# A nanobody against ferrous iron transport protein A

A phenylalanine on a helix of ferrous iron transport protein A offers a binder a broad, nonpolar ring to gather around. Beside the helix runs a strand whose backbone is available for hydrogen bonding. This study follows a nanobody at that site through a series of mutants, each compared with the parent sequence, meaning the best design so far. All structures and effects come from computation, and none has been measured in the laboratory.

Target sequence: MPLSMVEEGEPKTIVKVGGKEEVRKFLENLGFVDGTVVTVVSSLGGNMILKVKDSRVALGRDMASKIQVA

Starting nanobody: QVQLQESGGGLVQAGGSLRLSCAASGSIVSTNRMGWYRQAPGKQRELVAVIFYQIISWADSVKGRFTISRDNAKNTVYLQMDSLRPEDTAVYYCNAERMGPGGPDYWGQGTQVTVSS

This is the structural model for those sequences.
């Protein structure tokens, strides 16, 4: 399921991060790896705010659509 | 060789604001992971905020108070610090890292931020 389709407050588990290698590596360093729990904090406009571990991440919905969750 | 120079630190009262700047000597701000770290006396250096392309991440401890941004034309990264607290007192460092293989990691010399009650 793409992360872009996840409702606010619903915890999901990262399965795979797609996209360009540099961006994928950056997200992996922030904790976007297989098995990590992610929660959508805010999903207004063209951006999403996520909670991963002890951090918040803001990214666009087009990028979120390349992140697979379960 | 890239050099990073921080500025904008100083003494400020609690509740106040500061804007830190990090000027890079090369055209690296748009293509590198740019970040701000801080180190308080007796503590380990911790990540405050990071920007890469259109993706921003920040520590929970600065949520809603600090904002990272960049100006690619000036090859500069900023940290806007609002609602400052005494626990924000630290030396703030700018960092640049290329996310590709073998990419160098650059650090500034740091700028002191002191928040008094």
């Amino acid at each position: 399921m793409p992360l872009s389709m996840v409702e606010e407050g619903e915890p999901k588990t990262i399965v795979k991060v797609g996209g360009k290698e540099e961006v994928r590596k950056f997200l992996e360093n922030l904790g976007f790896v297989d098995g990590t729990v992610v929660t959508v904090v805010s999903s207004l406009g063209g951006n999403m705010i996520l909670k991963v571990k002890d951090s918040r991440v803001a990214l666009g919905r087009d990028m979120a659509s390349k992140i697979q969750v379960a | 060789q890239v050099q990073l120079q921080e500025s904008g630190g100083g003494l400020v009262q609690a509740g106040g604001s500061l804007r830190l700047s990090c000027a890079a000597s090369g055209s690296i701000v748009s293509t590198n992971r740019m970040g701000w770290y801080r180190q308080a006396p007796g503590k380990q250096r911790e990540l405050v905020a990071v920007i890469f392309y259109q993706i921003i991440s920040w520590a929970d401890s600065v949520k809603g108070r600090f904002t990272i941004s960049r100006d690619n034309a000036k090859n500069t990264v900023y940290l806007q610090m609002d609602s400052l607290r005494p626990e924000d007192t630290a030396v703030y460092y700018c960092n640049a890292e290329r996310m590709g293989p073998g990419g160098p990691d650059y650090w500034g010399q740091g700028t002191q931020v002191t928040v008094s009650s």

Residues are numbered sequentially along each chain, without an antibody numbering scheme. The target's phenylalanine is Phe26, initially surrounded by the binder's Arg33 (CDR1), Val50, Phe52 and Ile55 (CDR2), and Met99 (CDR3). Binder Ile56 and Trp58 pair backbone to backbone with target Ala58 and Arg56, while Asp60, in the nanobody framework, forms salt bridges with target Lys51 and Arg56.

## F52W and I56L

With F52W and I56L in CDR2, predicted binding is much weaker, and no reliable complex emerges. In the parent sequence, Phe52 lies against target Glu22, Val23 and Phe26, and Ile56 bonds to the target strand through its backbone. Tryptophan may be too large for its place, although the leucine could also contribute.

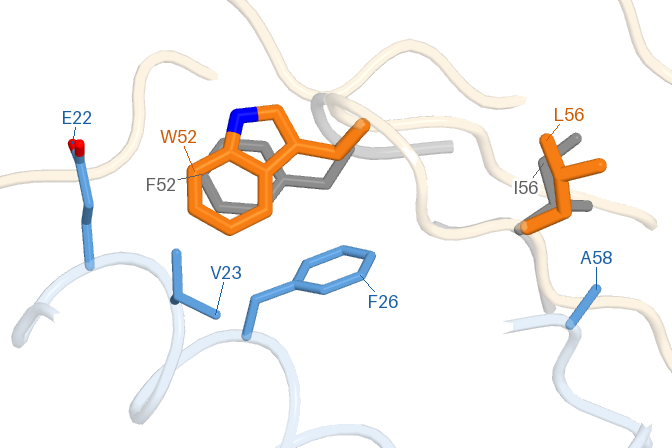
F52W and I56L beside target Glu22, Val23, Phe26 and Ala58, with old side chains gray, new ones orange and target residues blue. Throughout, dashed lines are the polar contacts of just the one model drawn; the text follows the consensus of the predictions, so the two can differ.

## M99Y

M99Y alone weakens predicted binding. The flexible CDR3 methionine rests on target Glu22, Lys25 and Phe26, whereas the tyrosine finds no lasting contact. Binder Tyr53 gains packing against target Glu22, apparently too little to compensate. In these surroundings, the rigid ring seems unable to settle where methionine does.

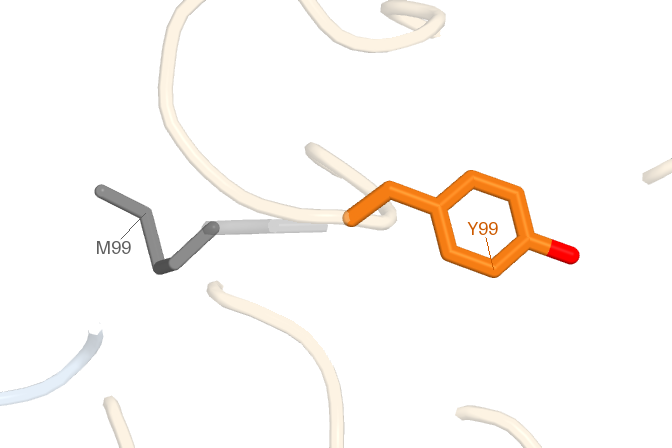
M99Y, with the old binder laid onto the new pose and no target residue near enough to draw.

## S57A and G100S

The mutant combining S57A in CDR2 with G100S in CDR3 has stronger predicted binding and becomes the parent sequence. Ala57 keeps serine's packing against target Leu30 and Val57 but gives up a hydrogen bond to the backbone of target Arg56. Gly100 only grazes target Lys25, and Ser100 makes no stable contact. A methyl group may suit these nonpolar neighbors better than a hydroxyl, but neither substitution is isolated, and the contacts, which also thin at binder Tyr53 and Ile55, do not explain the gain.

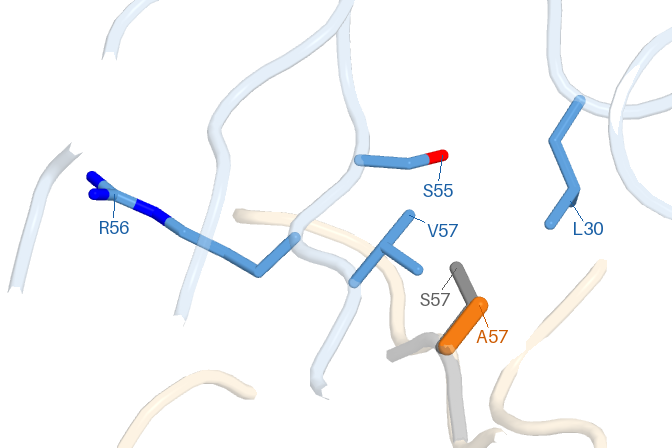
S57A among target Leu30, Ser55, Arg56 and Val57.

## R33F, I55T and M99N

Combining R33F, I55T and M99N makes predicted binding far weaker, leaving no dependable pose. All three original side chains touch target Phe26, and Ile55 also reaches target Leu59. Threonine and asparagine are smaller and more polar than the residues they replace, so the ring plausibly loses much of its nonpolar cover.

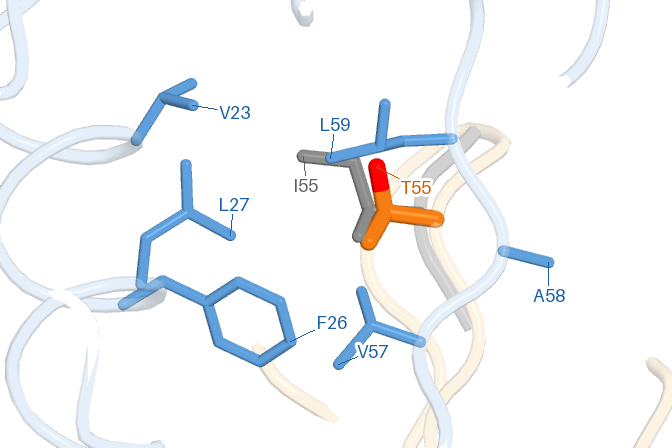
I55T laid onto the earlier design's pose, near target Val23, Phe26, Leu27 and Leu59.

## I55V and I56V

Predicted binding is weaker when I55V and I56V shorten two neighboring CDR2 side chains. Val55 still meets target Phe26 and Leu59 and adds Met63, while Val56 preserves the backbone bond to target Ala58. The contacts give no clear cause, though valine, one carbon smaller, may fill the space less completely.

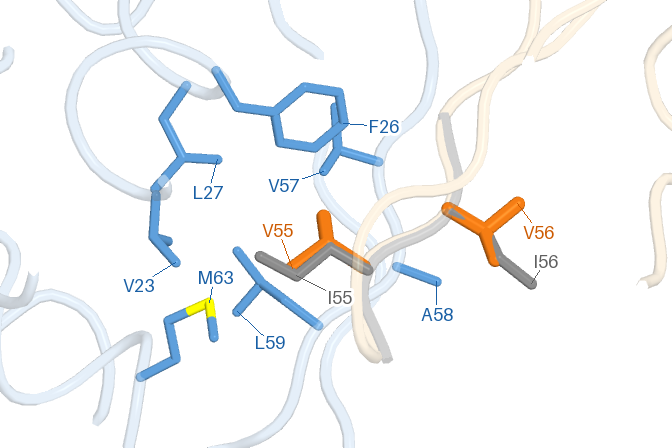
I55V and I56V near target Phe26, Ala58, Leu59 and Met63.

## V50N and I55G

V50N with I55G gives much weaker predicted binding and no convincing complex. Binder Val50 and Ile55 both press hydrocarbon against target Phe26. Asparagine brings an amide that is costly to bury, and glycine removes a side chain altogether, so either could undo the packing.

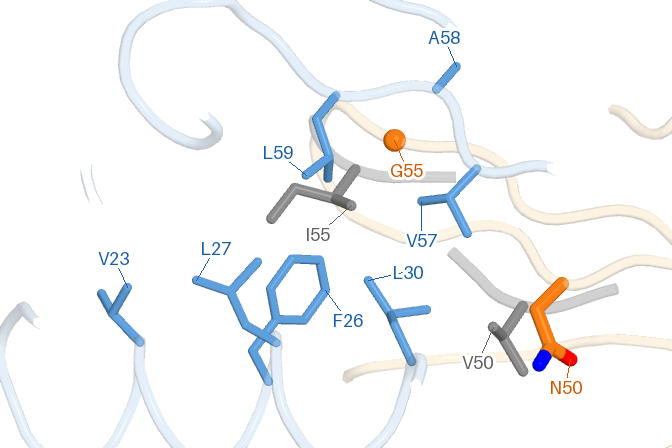
V50N and I55G near target Phe26, Leu27, Leu30 and Leu59.

## F52L

F52L strengthens predicted binding and is carried forward. The CDR2 leucine touches the same target residues as phenylalanine: Glu22, Val23 and Phe26. Around it, binder Tyr53 gains packing on target Glu22 and Val23, and binder Ile55 on Val23. The smaller side chain seems to let its neighbors approach the helix, which is consistent with the earlier result for the tryptophan-containing mutant.

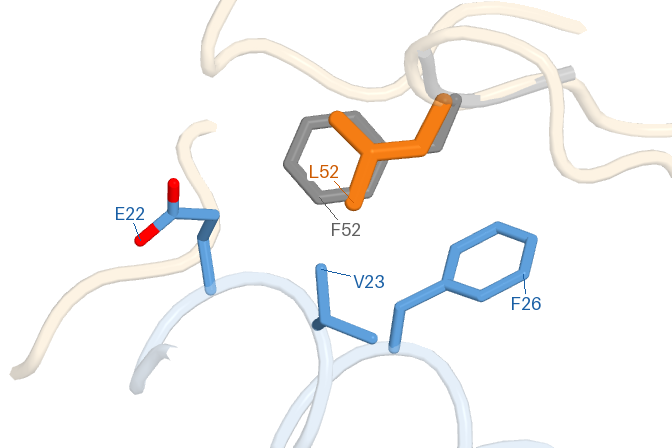
F52L against target Glu22, Val23 and Phe26.

## V50W, I55L and I56Y

For V50W, I55L and I56Y together, predicted binding is far weaker, and the nanobody cannot be placed with confidence. The parent sequence sets Val50 against target Phe26, Ile55 against target Val23, Phe26 and Leu59, and the Ile56 backbone against target Ala58. Two large rings and a differently branched chain may crowd this close fit.

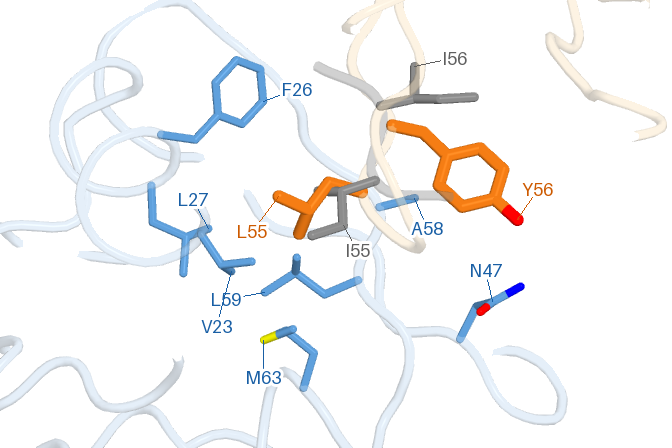
I55L and I56Y near target Val23, Phe26, Asn47, Ala58 and Leu59.

## R33N, I55E and W58N

R33N, I55E and W58N greatly weaken predicted binding, again without a credible pose. Binder Arg33 had covered target Phe26, and Trp58 had spread across target Ile49, Arg56, Val57 and Ala58. Asparagine offers neither that reach nor that surface, while Glu55 would put a charge among the nonpolar neighbors of Ile55. Any of these could contribute.

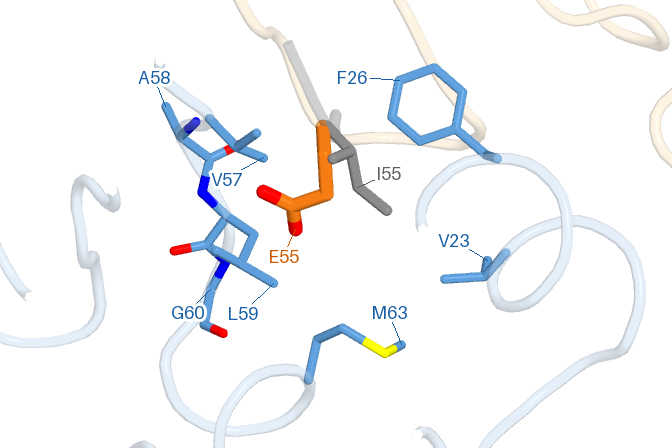
I55E laid onto the earlier design's pose, near target Val23, Phe26, Leu59 and Met63.

## P101E

P101E leaves predicted binding essentially unchanged, and the proline stays. This CDR3 residue only brushes target Glu21 and Lys25, and glutamate just skims Glu21. The position appears too peripheral for the added charge to matter much.

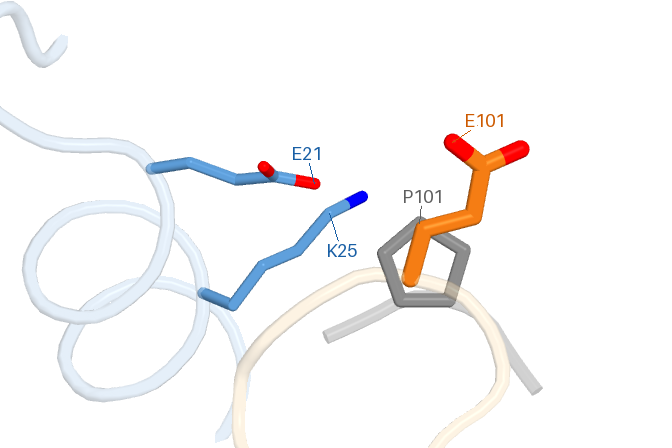
P101E near target Glu21 and Lys25.

## R33A and Q54G

The mutant carrying R33A and Q54G has weaker predicted binding. Binder Ala33 still touches target Phe26, and Gly54, like the glutamine before it, scarcely meets target Ala58. The losses lie elsewhere: binder Leu52, Ile55 and Trp58 release target Glu22, Val23 and Val57, respectively. Glycine may loosen CDR2, but its effect cannot be separated from that of the alanine.

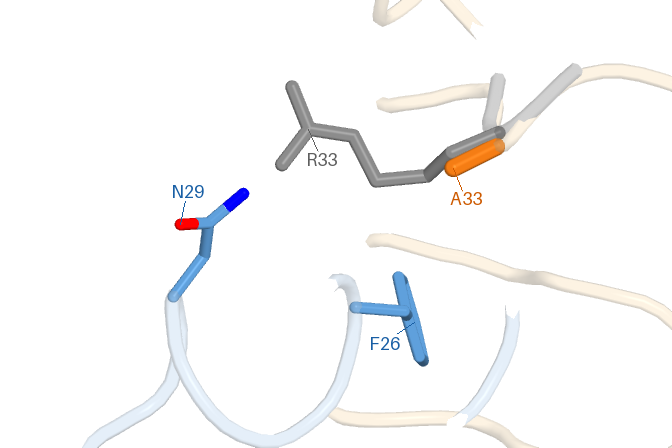
R33A near target Phe26 and Asn29.

## I55L, M99F and S100M

Predicted binding becomes much weaker with I55L, M99F and S100M. Binder Leu55 keeps isoleucine's partners and adds target Met63, but neighboring Leu52 loses target Val23. Phe99 gives up methionine's hold on target Glu22, Lys25 and Phe26, and position 100 stays without a lasting contact. The lost CDR3 packing, also seen with M99Y alone, is a plausible contributor.

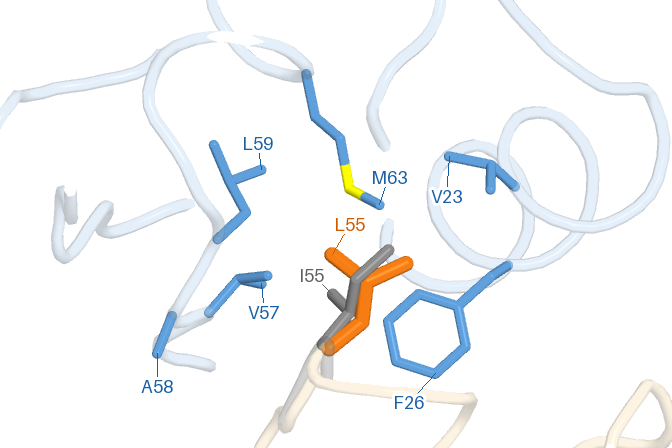
I55L among target Val23, Phe26, Leu59 and Met63.

## R33A, M99Y and D105N

R33A, M99Y and D105N together yield stronger predicted binding, and all three enter the parent sequence. Binder Tyr99 now covers methionine's partners, target Glu22, Lys25 and Phe26, and also packs and hydrogen-bonds with target Asn29. Ala33 retains Phe26, while position 105 makes no stable contact before or after. The gain comes despite reduced packing by binder Leu52 and Ile55.

Both R33A and M99Y have appeared in mutants with weaker predicted binding. Removing the long arginine may make room for the tyrosine, although D105N and the substitutions adopted since the first M99Y mutant could also matter.

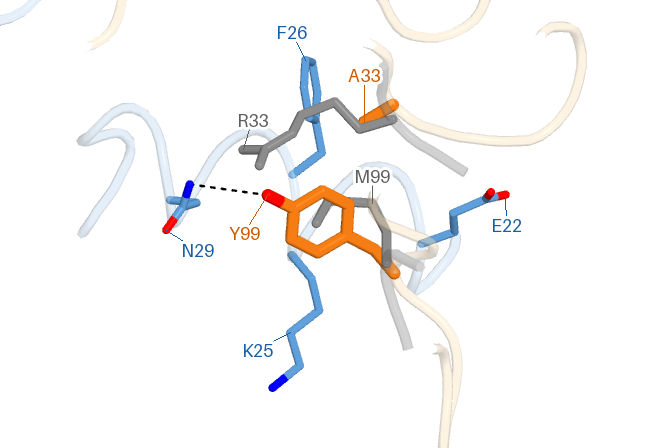
M99Y and R33A beside target Glu22, Lys25, Phe26 and Asn29.

## T31G and N32T

T31G and N32T in CDR1 strengthen predicted binding, giving a new parent sequence. Position 31 only grazes target Glu22 before and after, and position 32 has no lasting partner. The effect therefore looks indirect: binder Arg98 now packs and forms a salt bridge with target Glu22, and Leu52 regains target Val23. These gains may outweigh the packing lost by binder Tyr53 and Tyr99 on Glu22 and by Ala57 on target Val57.

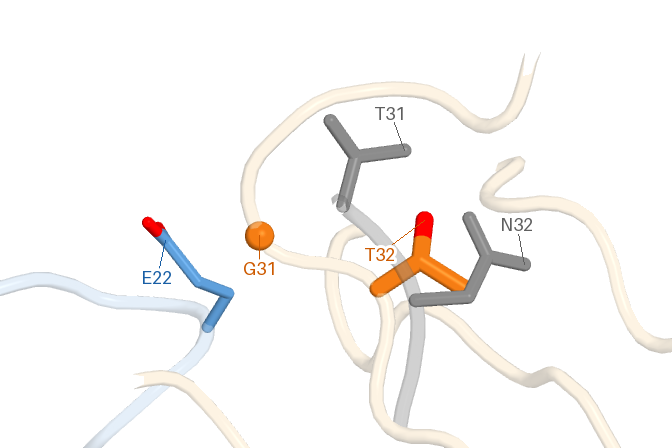
T31G and N32T near target Glu22.

## I55L, A59M and Y99R

With I55L, A59M and Y99R, predicted binding is far weaker. Binder Arg99 keeps target Lys25 and the hydrogen bond to Asn29 but loses Phe26, and brings a positive charge near the lysine. Binder Arg98 and Pro101 also shed packing on target Glu22 and Glu21. Leu55 adds target Val23, while Met59, like alanine, hardly reaches target Asp54 and Ser55. Uncovering Phe26 may be costly, though leucine at 55 has accompanied a large loss each time.

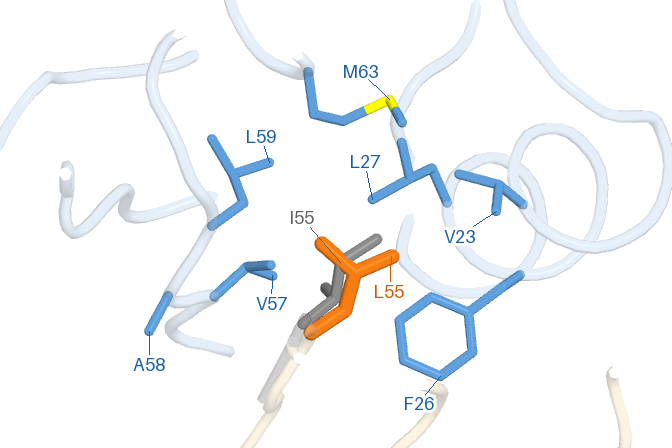
I55L near target Val23, Phe26, Leu27 and Leu59.

## G31E and I56K

G31E paired with I56K weakens predicted binding. Binder Lys56 preserves the backbone bond to target Ala58, and Glu31, like glycine, makes only marginal contact with target Glu22. Binder Arg98 loses its packing on Glu22, while Tyr99 regains it. Repulsion between the glutamates is possible, as is a poorer fit of lysine in the strand, but the contacts settle neither.

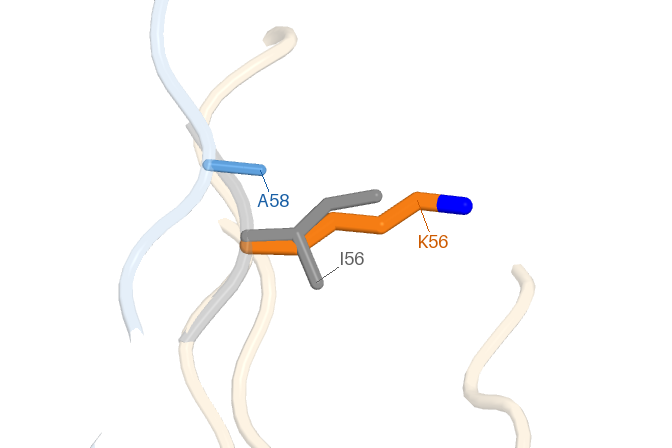
I56K beside target Ala58.

## What the target asks of a binder

The best design is the one completed by T31G and N32T, which also carries R33A, F52L, S57A, M99Y, G100S and D105N. Its predicted binding is much stronger than that of the starting nanobody, and its interface is modelled with confidence.

Final nanobody: QVQLQESGGGLVQAGGSLRLSCAASGSIVSGTAMGWYRQAPGKQRELVAVILYQIIAWADSVKGRFTISRDNAKNTVYLQMDSLRPEDTAVYYCNAERYSPGGPNYWGQGTQVTVSS

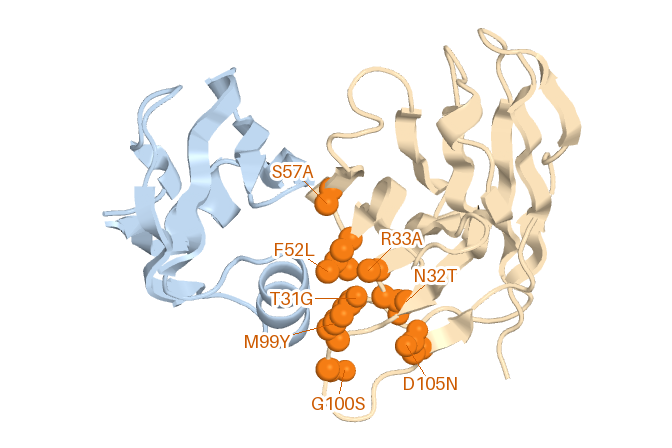
The whole final complex, with the target pale blue, the binder pale orange and side chains that differ from the start as orange spheres.

The predictions favor a compact, nonpolar enclosure for target Phe26, built from binder Ala33, Val50, Leu52 and Ile55. Leucine at 52 is the only gain traced to a single substitution. Isoleucine is the safest choice at 55 and 56, since every mutant altering either has weaker predicted binding, though always with another substitution present. Tyr99 completes the enclosure and reaches target Asn29, but is favored only in the company of Ala33 and Asn105.

Along the target strand, the favored designs keep the backbone pairing of binder Ile56 and Trp58, the broad tryptophan ring over target Ile49 and Arg56, and a small Ala57 against target Leu30. Polar and charged groups find partners around this core: binder Asp60 with target Lys51 and Arg56, and binder Tyr53 and Arg98 with target Glu22. The combinations to avoid, as modelled, put large rings at binder positions 50 or 52, bring polarity or charge to 50 or 55, or strip away the side chains covering Phe26.